User: The target is a NUDIX hydrolase from the Rhizobium/Agrobacterium group: MLDEREKASAVTEAEVQQAGAICLRRSKRELQVLLVTSRRTGRWGLPKGHVEPDETTAEAAAREAFEEGGVRGKVSDQPFGSFHYVKGSPGRAYRVTAHVLVARSSSKLFPEQQVRRTKWFPIDQAVREAANPGLQDLLSKLAHEPICQTMAPHR

The starting design is a 91-residue minibinder: DDDDDDDDDASEADKLEAAIQLLEQFKRQARKLRRLYEASSQSPEDYEDFRENLRALLRAYLRPIKKQGLEKEDLAEFEKAMKEAYDKVLQ

This is the structural model for those sequences.
Amino acid sequence: MLDEREKASAVTEAEVQQAGAICLRRSKRELQVLLVTSRRTGRWGLPKGHVEPDETTAEAAAREAFEEGGVRGKVSDQPFGSFHYVKGSPGRAYRVTAHVLVARSSSKLFPEQQVRRTKWFPIDQAVREAANPGLQDLLSKLAHEPICQTMAPHR
Amino acid sequence: DDDDDDDDDASEADKLEAAIQLLEQFKRQARKLRRLYEASSQSPEDYEDFRENLRALLRAYLRPIKKQGLEKEDLAEFEKAMKEAYDKVLQ
């Protein structure tokens, strides 16, 4: 029987690297997060996908925000955190590095519009709606960050 | 089971068909984006937003076309067709 050290090593070596965007906007008097449905099961999560060989996780997160959610904006170079999930048979481990993206525009026309629903949730509702427990934890942490208290238009 | 067997199923015709579908999807989306701009106030800000969204759309569809593994001449033909469609929508 494999011990915990060997299992952890195997998961780390086989872990698929992805990036995702925590897209933020302020609407009226509340901060909102974009969630998108997964293609097959319809569960709420971040726009996310594989990191290409020639891009950073920040660049991949921004690209996926548009491809899956129609959102463009200013992405933070530093990741906010990460979460994992397991998918497939046999299960394959995925790690999603999440970057905050402050939305500048939102288009209804984007590549995956016909296979994904998108919705802007107040951040506390986004915590409840997100399907992945690790993502729920990240969004809860974000809700207490200074950006959530100071994000206002400059002018 | 060897994952390389899936690559043997992808013929050049299958790759070309996938690229054609991506090109046509881009054209449809680009035309819709233009119509949204035409229905807007058409301010300089509206035009810049339309232009940036169209550029993002072009990049998003071109990326998977480049990944089809097409022969160099065929890839160049699709890149040209994408650019022509993009320019036509901007006019």
């Amino acid at each position: 029987m494999l011990d915990e050290r060997e299992k952890a090593s195997a998961v780390t070596e086989a872990e698929v690297q992805q990036a995702g965007a925590i897209c933020l906007r302020r609407s009226k008097r509340e901060l909102q997060v974009l969630l998108v449905t997964s293609r097959r099961t319809g569960r709420w999560g971040l726009p996310k996908g594989h990191v290409e060989p020639d891009e950073t996780t920040a660049e991949a997160a921004a690209r996926e925000a548009f491809e899956e959610g129609g959102v463009r904006g200013k992405v933070s170079d530093q990741p906010f955190g990460s979460f994992h999930y397991v998918k497939g048979s046999p299960g394959r481990a995925y790690r999603v590095t999440a970057h905050v993206l402050v939305a500048r525009s939102s288009s209804k026309l984007f590549p995956e519009q016909q296979v994904r629903r998108t919705k802007w949730f107040p951040i506390d509702q986004a915590v409840r709606e997100a399907a992945n427990p690790g993502l729920q934890d990240l969004l809860s942490k974000l809700a207490h960050e200074p950006i959530c208290q100071t994000m206002a238009p400059h002018r | 089971d060897d994952d390389d067997d899936d690559d043997d199923d992808a013929s050049e015709a299958d790759k070309l068909e996938a690229a054609i579908q991506l090109l046509e999807q881009f054209k449809r989306q680009a035309r819709k984006l233009r119509r949204l701009y035409e229905a807007s106030s058409q301010s300089p800000e509206d035009y810049e937003d339309f232009r940036e969204n169209l550029r993002a759309l072009l990049r998003a569809y071109l990326r998977p076309i480049k990944k089809q593994g097409l022969e160099k001449e065929d890839l160049a033909e699709f890149e040209k067709a994408m650019k022509e469609a993009y320019d036509k929508v901007l006019q």

How does it sit on the target?

Advisor: Every structure and outcome here is a prediction, with no measurement behind it. The binder uses two helices. On the first, Lys32, Leu33 and Leu36 rest against target Leu109, while Gln29 hydrogen-bonds to the backbone of target Phe110.

On the second, Ala56, Leu57, Ala60 and Tyr61 together cover target Phe66, Glu67, Phe110 and Pro111. At one end, binder Asp49 and Asn53 hold target Arg72. At the other, binder Arg63 forms salt bridges with target Glu52 and Glu67, close to the target's own Arg63, and binder Lys67 also pairs with that Glu52.

User: What does Lys32Glu/Ala56Leu do?

Advisor: It is expected to enhance affinity greatly, and becomes the parent, the design that new mutations build on. Leu56 keeps alanine's contact with target Phe66 and also reaches Arg72, which binder Glu52 now touches too. Glu32 lies against target Leu109 as lysine did. Leucine plausibly buries more of the aromatic ring and the arginine's hydrocarbon stem, though this step cannot separate the two mutations.

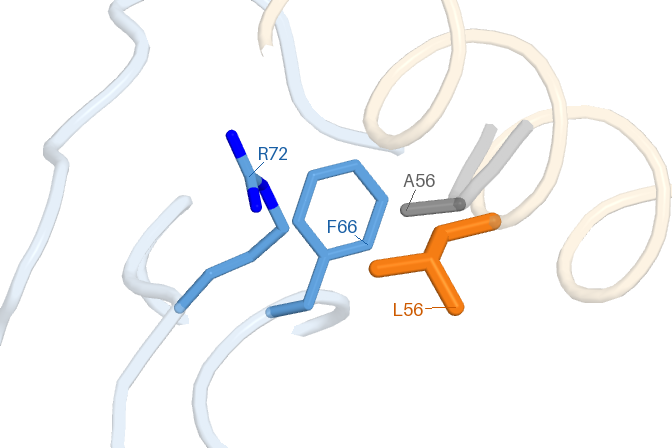
Ala56Leu beside target Phe66 and Arg72, with the old side chain gray, the new one orange and target residues blue. Throughout, dashed lines are the polar contacts of just the one model drawn; a bond that most other predictions lack is treated as absent in the text.

User: And Asp2Glu/Asp6Glu/Ile20Arg?

Advisor: The predicted effect is positive, so this is the new parent. Asp2, in the binder's acidic tail, had a hydrogen bond to target Ser38 that Glu2 lacks. Position 6 in the tail and position 20 in the first helix have no lasting target contact before or after. The contacts leave this gain unexplained.

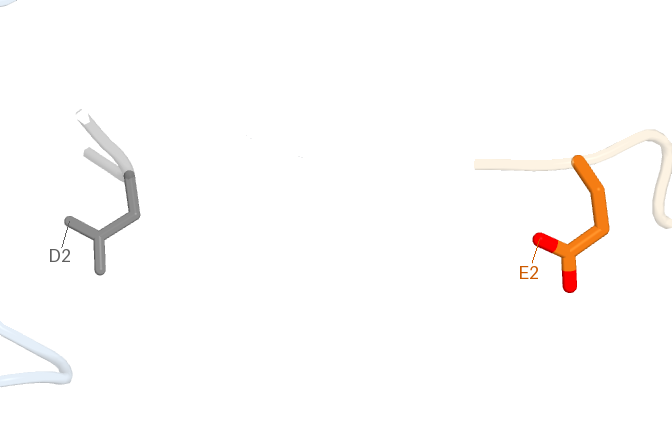
Asp2Glu, with the old binder laid onto the new pose and no target residue near enough to draw.

User: How does Glu52Gln/Leu57Pro/Ala60Lys fare?

Advisor: It is strongly disfavored by the calculation, and the parent stays. No reliable binding arrangement emerges. In the parent, Glu52 touches target Arg72, Leu57 lies on Phe66, Phe110 and Pro111, and Ala60 meets Glu67 and Pro111. Proline could disrupt the helix and lysine could crowd the site, but the three mutations are confounded.

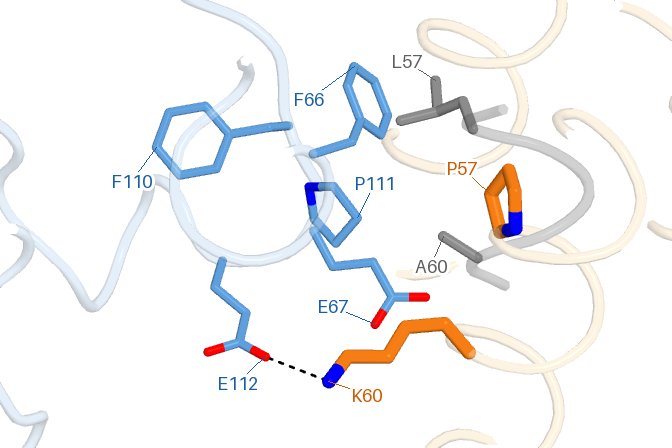
Ala60Lys and Leu57Pro with target Phe66, Glu67, Phe110 and Pro111.

User: What about Arg63Gln in the binder?

Advisor: It is expected to reduce affinity sharply and is dropped. The model no longer places the binder with confidence. Neutral glutamine cannot form arginine's salt bridges to target Glu52 and Glu67, which suggests that they outweigh any repulsion from target Arg63.

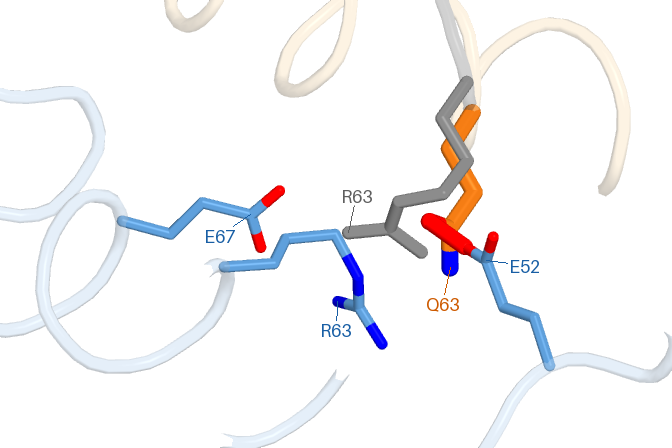
Binder Arg63Gln with target Glu52, Arg63 and Glu67.

User: What happens with Leu36Tyr/Asp49Gly?

Advisor: The modelled interface deteriorates badly, so the parent is kept. Tyr36 loses leucine's contact with target Leu109, and Gly49 only grazes target Arg72, where aspartate made a salt bridge. Binder Leu57 also leaves target Phe66, and a hydrogen bond the parent makes from Gln25 to the backbone of target Pro111 disappears. Either mutation could be responsible, since each removes a contact.

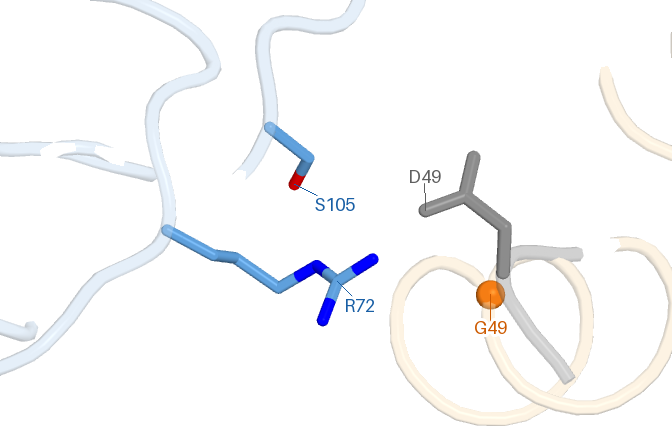
Asp49Gly near target Arg72 and Ser105.

User: And Asp49Tyr/Asn53Arg?

Advisor: This pair underperforms in silico by a wide margin and is discarded. Its placement is uncertain. Asp49 paired with target Arg72, while Asn53 hydrogen-bonded to that arginine and touched Phe66. Removing the negative charge and adding a positive one probably makes this patch a poor partner for Arg72.

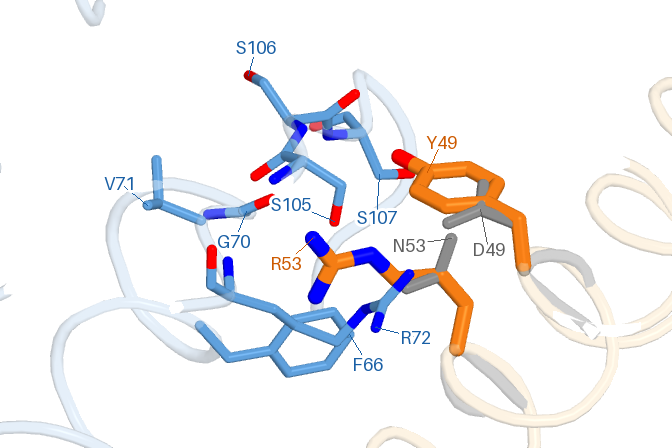
Asn53Arg and Asp49Tyr, laid onto the parent's pose, near target Phe66, Arg72 and Ser107.

User: What comes of Glu52Leu/Tyr61Arg/Arg63Lys?

Advisor: The predicted effect is negative, leaving the parent in place. Leu52 still touches target Arg72, and Arg61 stays on target Pro111, adding a hydrogen bond to its backbone. Binder Arg59 gains a salt bridge to target Glu55 but sits near the like-charged target Arg63.

Lys63 keeps the bridge to target Glu52 and loses the one to Glu67, perhaps because lysine spans two acids less easily than arginine's broad tip. Binder Leu57 comes off target Phe66 and Phe110, and the Gln25 bond goes. These losses seem to outweigh the gains, with no single mutation isolated.

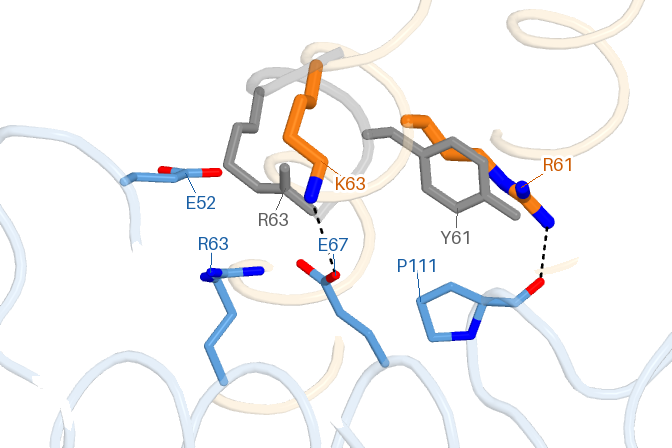
Arg63Lys and Tyr61Arg with target Glu52, Arg63, Glu67 and Pro111.

User: How about Gln29Ala/Leu56Ile?

Advisor: The calculation heavily disfavors it, and neither mutation is kept. No dependable pose is found. Alanine cannot make glutamine's hydrogen bond to the backbone of target Phe110. Isoleucine, which branches closer to the main chain, may fit target Phe66 and Arg72 less well than leucine. Either could account for the drop.

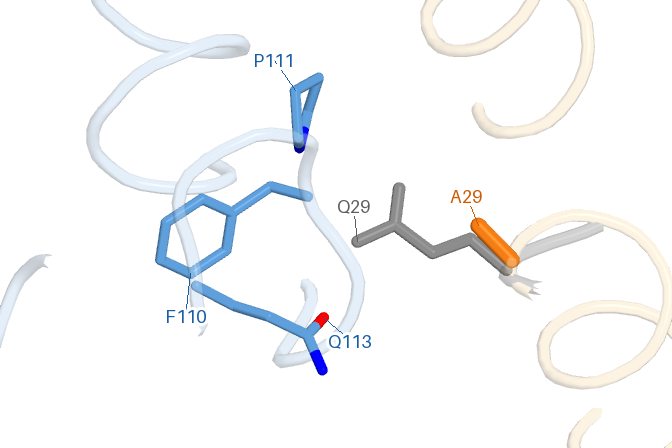
Gln29Ala, laid onto the parent's pose, by target Phe110, Pro111 and Gln113.

User: What does Arg35Ala/Tyr61Phe do?

Advisor: It underperforms in silico and is set aside. Position 35 has no persistent target contact with either side chain, and Phe61 rests on target Pro111 as tyrosine did. The contacts do not show why it falls behind.

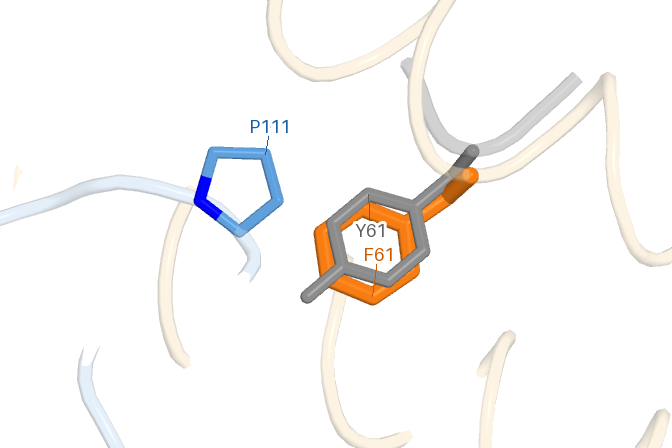
Tyr61Phe beside target Pro111.

User: And Ala60Lys alone?

Advisor: A large reduction in affinity is expected, so the parent stands. The binder has no convincing placement. Alanine sat against target Glu67 and Pro111, and although lysine might seem a good match for the acid, there is probably no room for it. This mutation could by itself explain the earlier result with Glu52Gln/Leu57Pro/Ala60Lys.

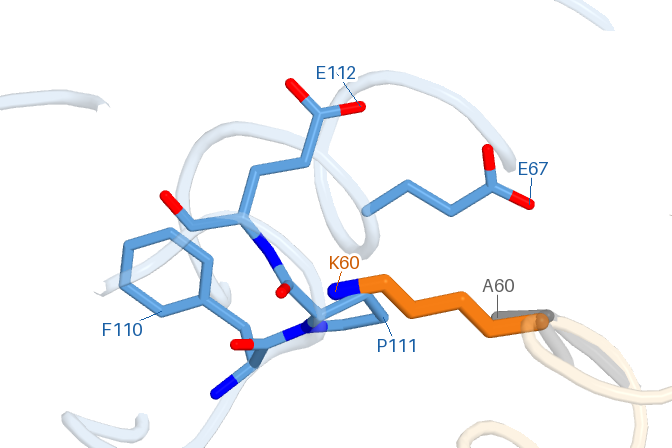
Ala60Lys, laid onto the parent's pose, among target Glu67, Phe110, Pro111 and Glu112.

User: What about Asn53Gln?

Advisor: The modelled interface deteriorates, and asparagine stays. Gln53 touches target Arg72 but loses the hydrogen bond to it and the contact with Phe66. Binder Leu57 also slips off target Phe110. One extra methylene apparently moves the amide out of position.

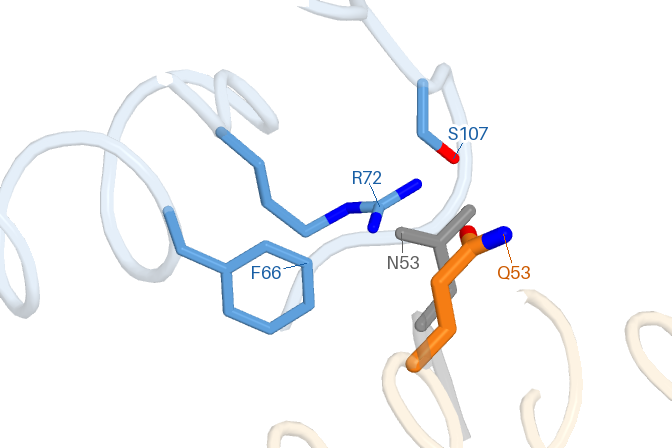
Asn53Gln with target Phe66, Arg72 and Ser107.

User: How does Gln25Tyr/Gln29Tyr/Asp49Tyr fare?

Advisor: The predicted effect is strongly negative, and the parent is unchanged. The pose cannot be trusted. The glutamines hydrogen-bonded to the backbone of target Pro111 and Phe110, respectively, and Asp49 paired with target Arg72. Bulky rings likely cannot reproduce these polar links, though each mutation's share is unknown.

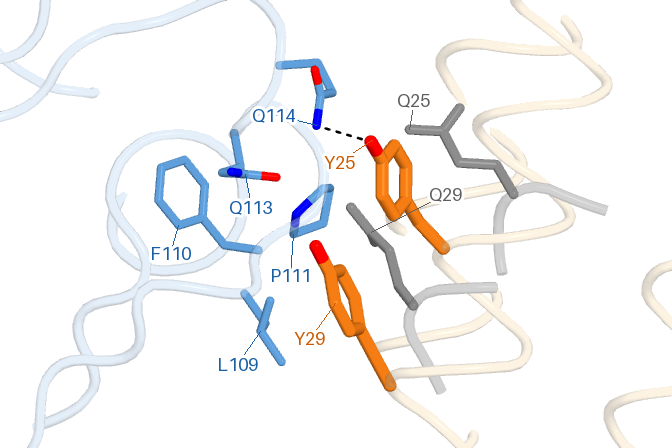
Gln29Tyr and Gln25Tyr near target Leu109, Phe110, Pro111 and Gln113.

User: And Tyr61Phe/Arg63Glu?

Advisor: It underperforms severely in silico and is not carried forward. The model settles on no clear arrangement. Phe61 kept its contact with target Pro111 in an earlier step, so suspicion falls mainly on Glu63, which replaces two salt bridges with a negative charge where target Glu52 and Glu67 would repel it. That fits the Arg63Gln result, but remains an inference.

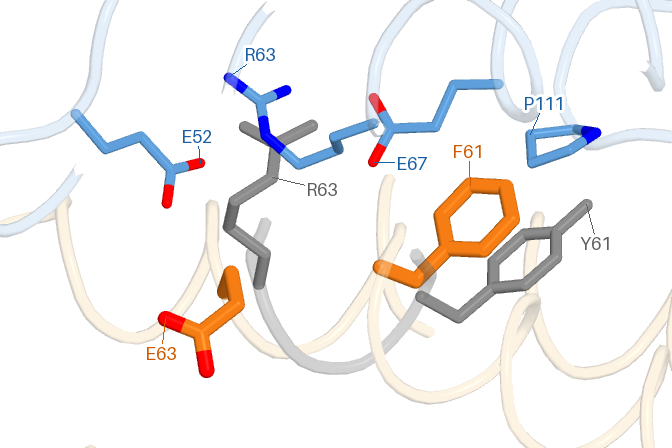
Arg63Glu and Tyr61Phe with target Glu52, Arg63, Glu67 and Pro111.

User: What happens with Ala60Gly?

Advisor: It is favored by the calculation and becomes the parent. Glycine only brushes target Glu67 and Pro111, which alanine pressed against. The Gln25 hydrogen bond goes, as does Leu36's contact with target Leu109. Binder Arg63 stops packing against target Glu52 but keeps its salt bridges. Lost contacts do not explain a gain, but taken with the lysine result, this suggests a tight spot where even a methyl group is in the way.

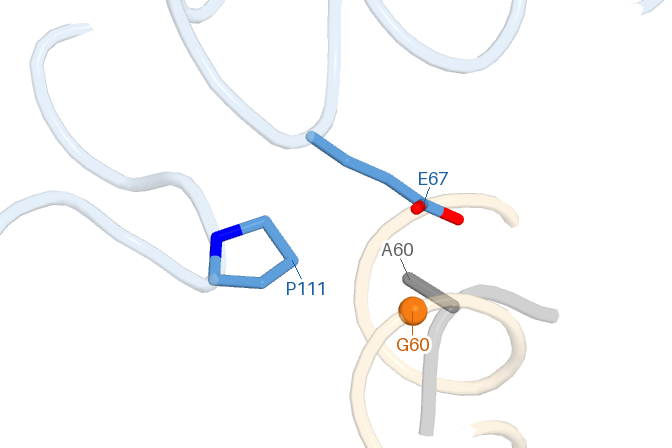
Ala60Gly next to target Glu67 and Pro111.

User: What about Asp4Glu?

Advisor: The predicted effect is neutral, so the parent is retained. Asp4 in the tail hardly reached target Lys87, whereas Glu4 lies against target Arg39 and forms a salt bridge with it. The Gln25 bond also returns. An exposed ion pair on a presumably flexible tail may simply add little.

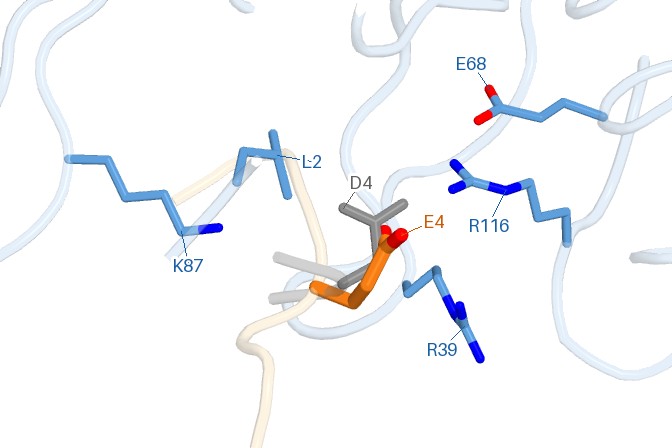
Asp4Glu near target Arg39, Glu68 and Lys87.

User: Which design comes out best overall?

Advisor: The one carrying Asp2Glu/Asp6Glu/Ile20Arg/Lys32Glu/Ala56Leu/Ala60Gly, which far outperforms the start in silico and has a confidently modelled interface.

Its sequence is: DEDDDEDDDASEADKLEAARQLLEQFKRQARELRRLYEASSQSPEDYEDFRENLRLLLRGYLRPIKKQGLEKEDLAEFEKAMKEAYDKVLQ

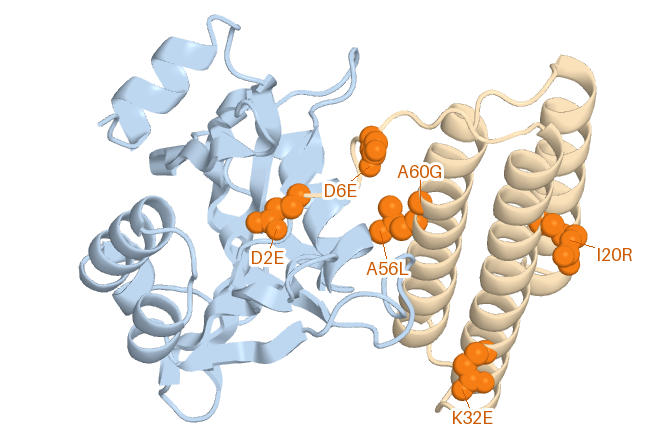
The whole final complex, with the target pale blue, the binder pale orange and side chains that differ from the start as orange spheres.

User: So what does this target want from a binder?

Advisor: The predictions favor a hydrophobic center with polar anchors around it. In the center, binder Leu56 covers target Phe66 and Arg72, Leu57 and Tyr61 lie on the Phe110–Pro111 loop, and Leu33 and Glu32 meet Leu109. Binder position 60 does best with glycine.

Around target Arg72, they favor an acid at binder position 49 and the short amide of asparagine at 53. Target Glu52 and Glu67 call for arginine at binder position 63, with Lys67 alongside. Binder Gln29 links to the backbone of target Phe110 and, in the final design, to Gln113. Of these preferences, only those at 53, 60 and 63 rest on single mutations.

The predictions argue against a long side chain at 60, a longer amide at 53 and losing the positive charge at 63. Less directly, they warn against giving up Asp49 or Gln29, and they show no benefit from the added salt bridge in the tail.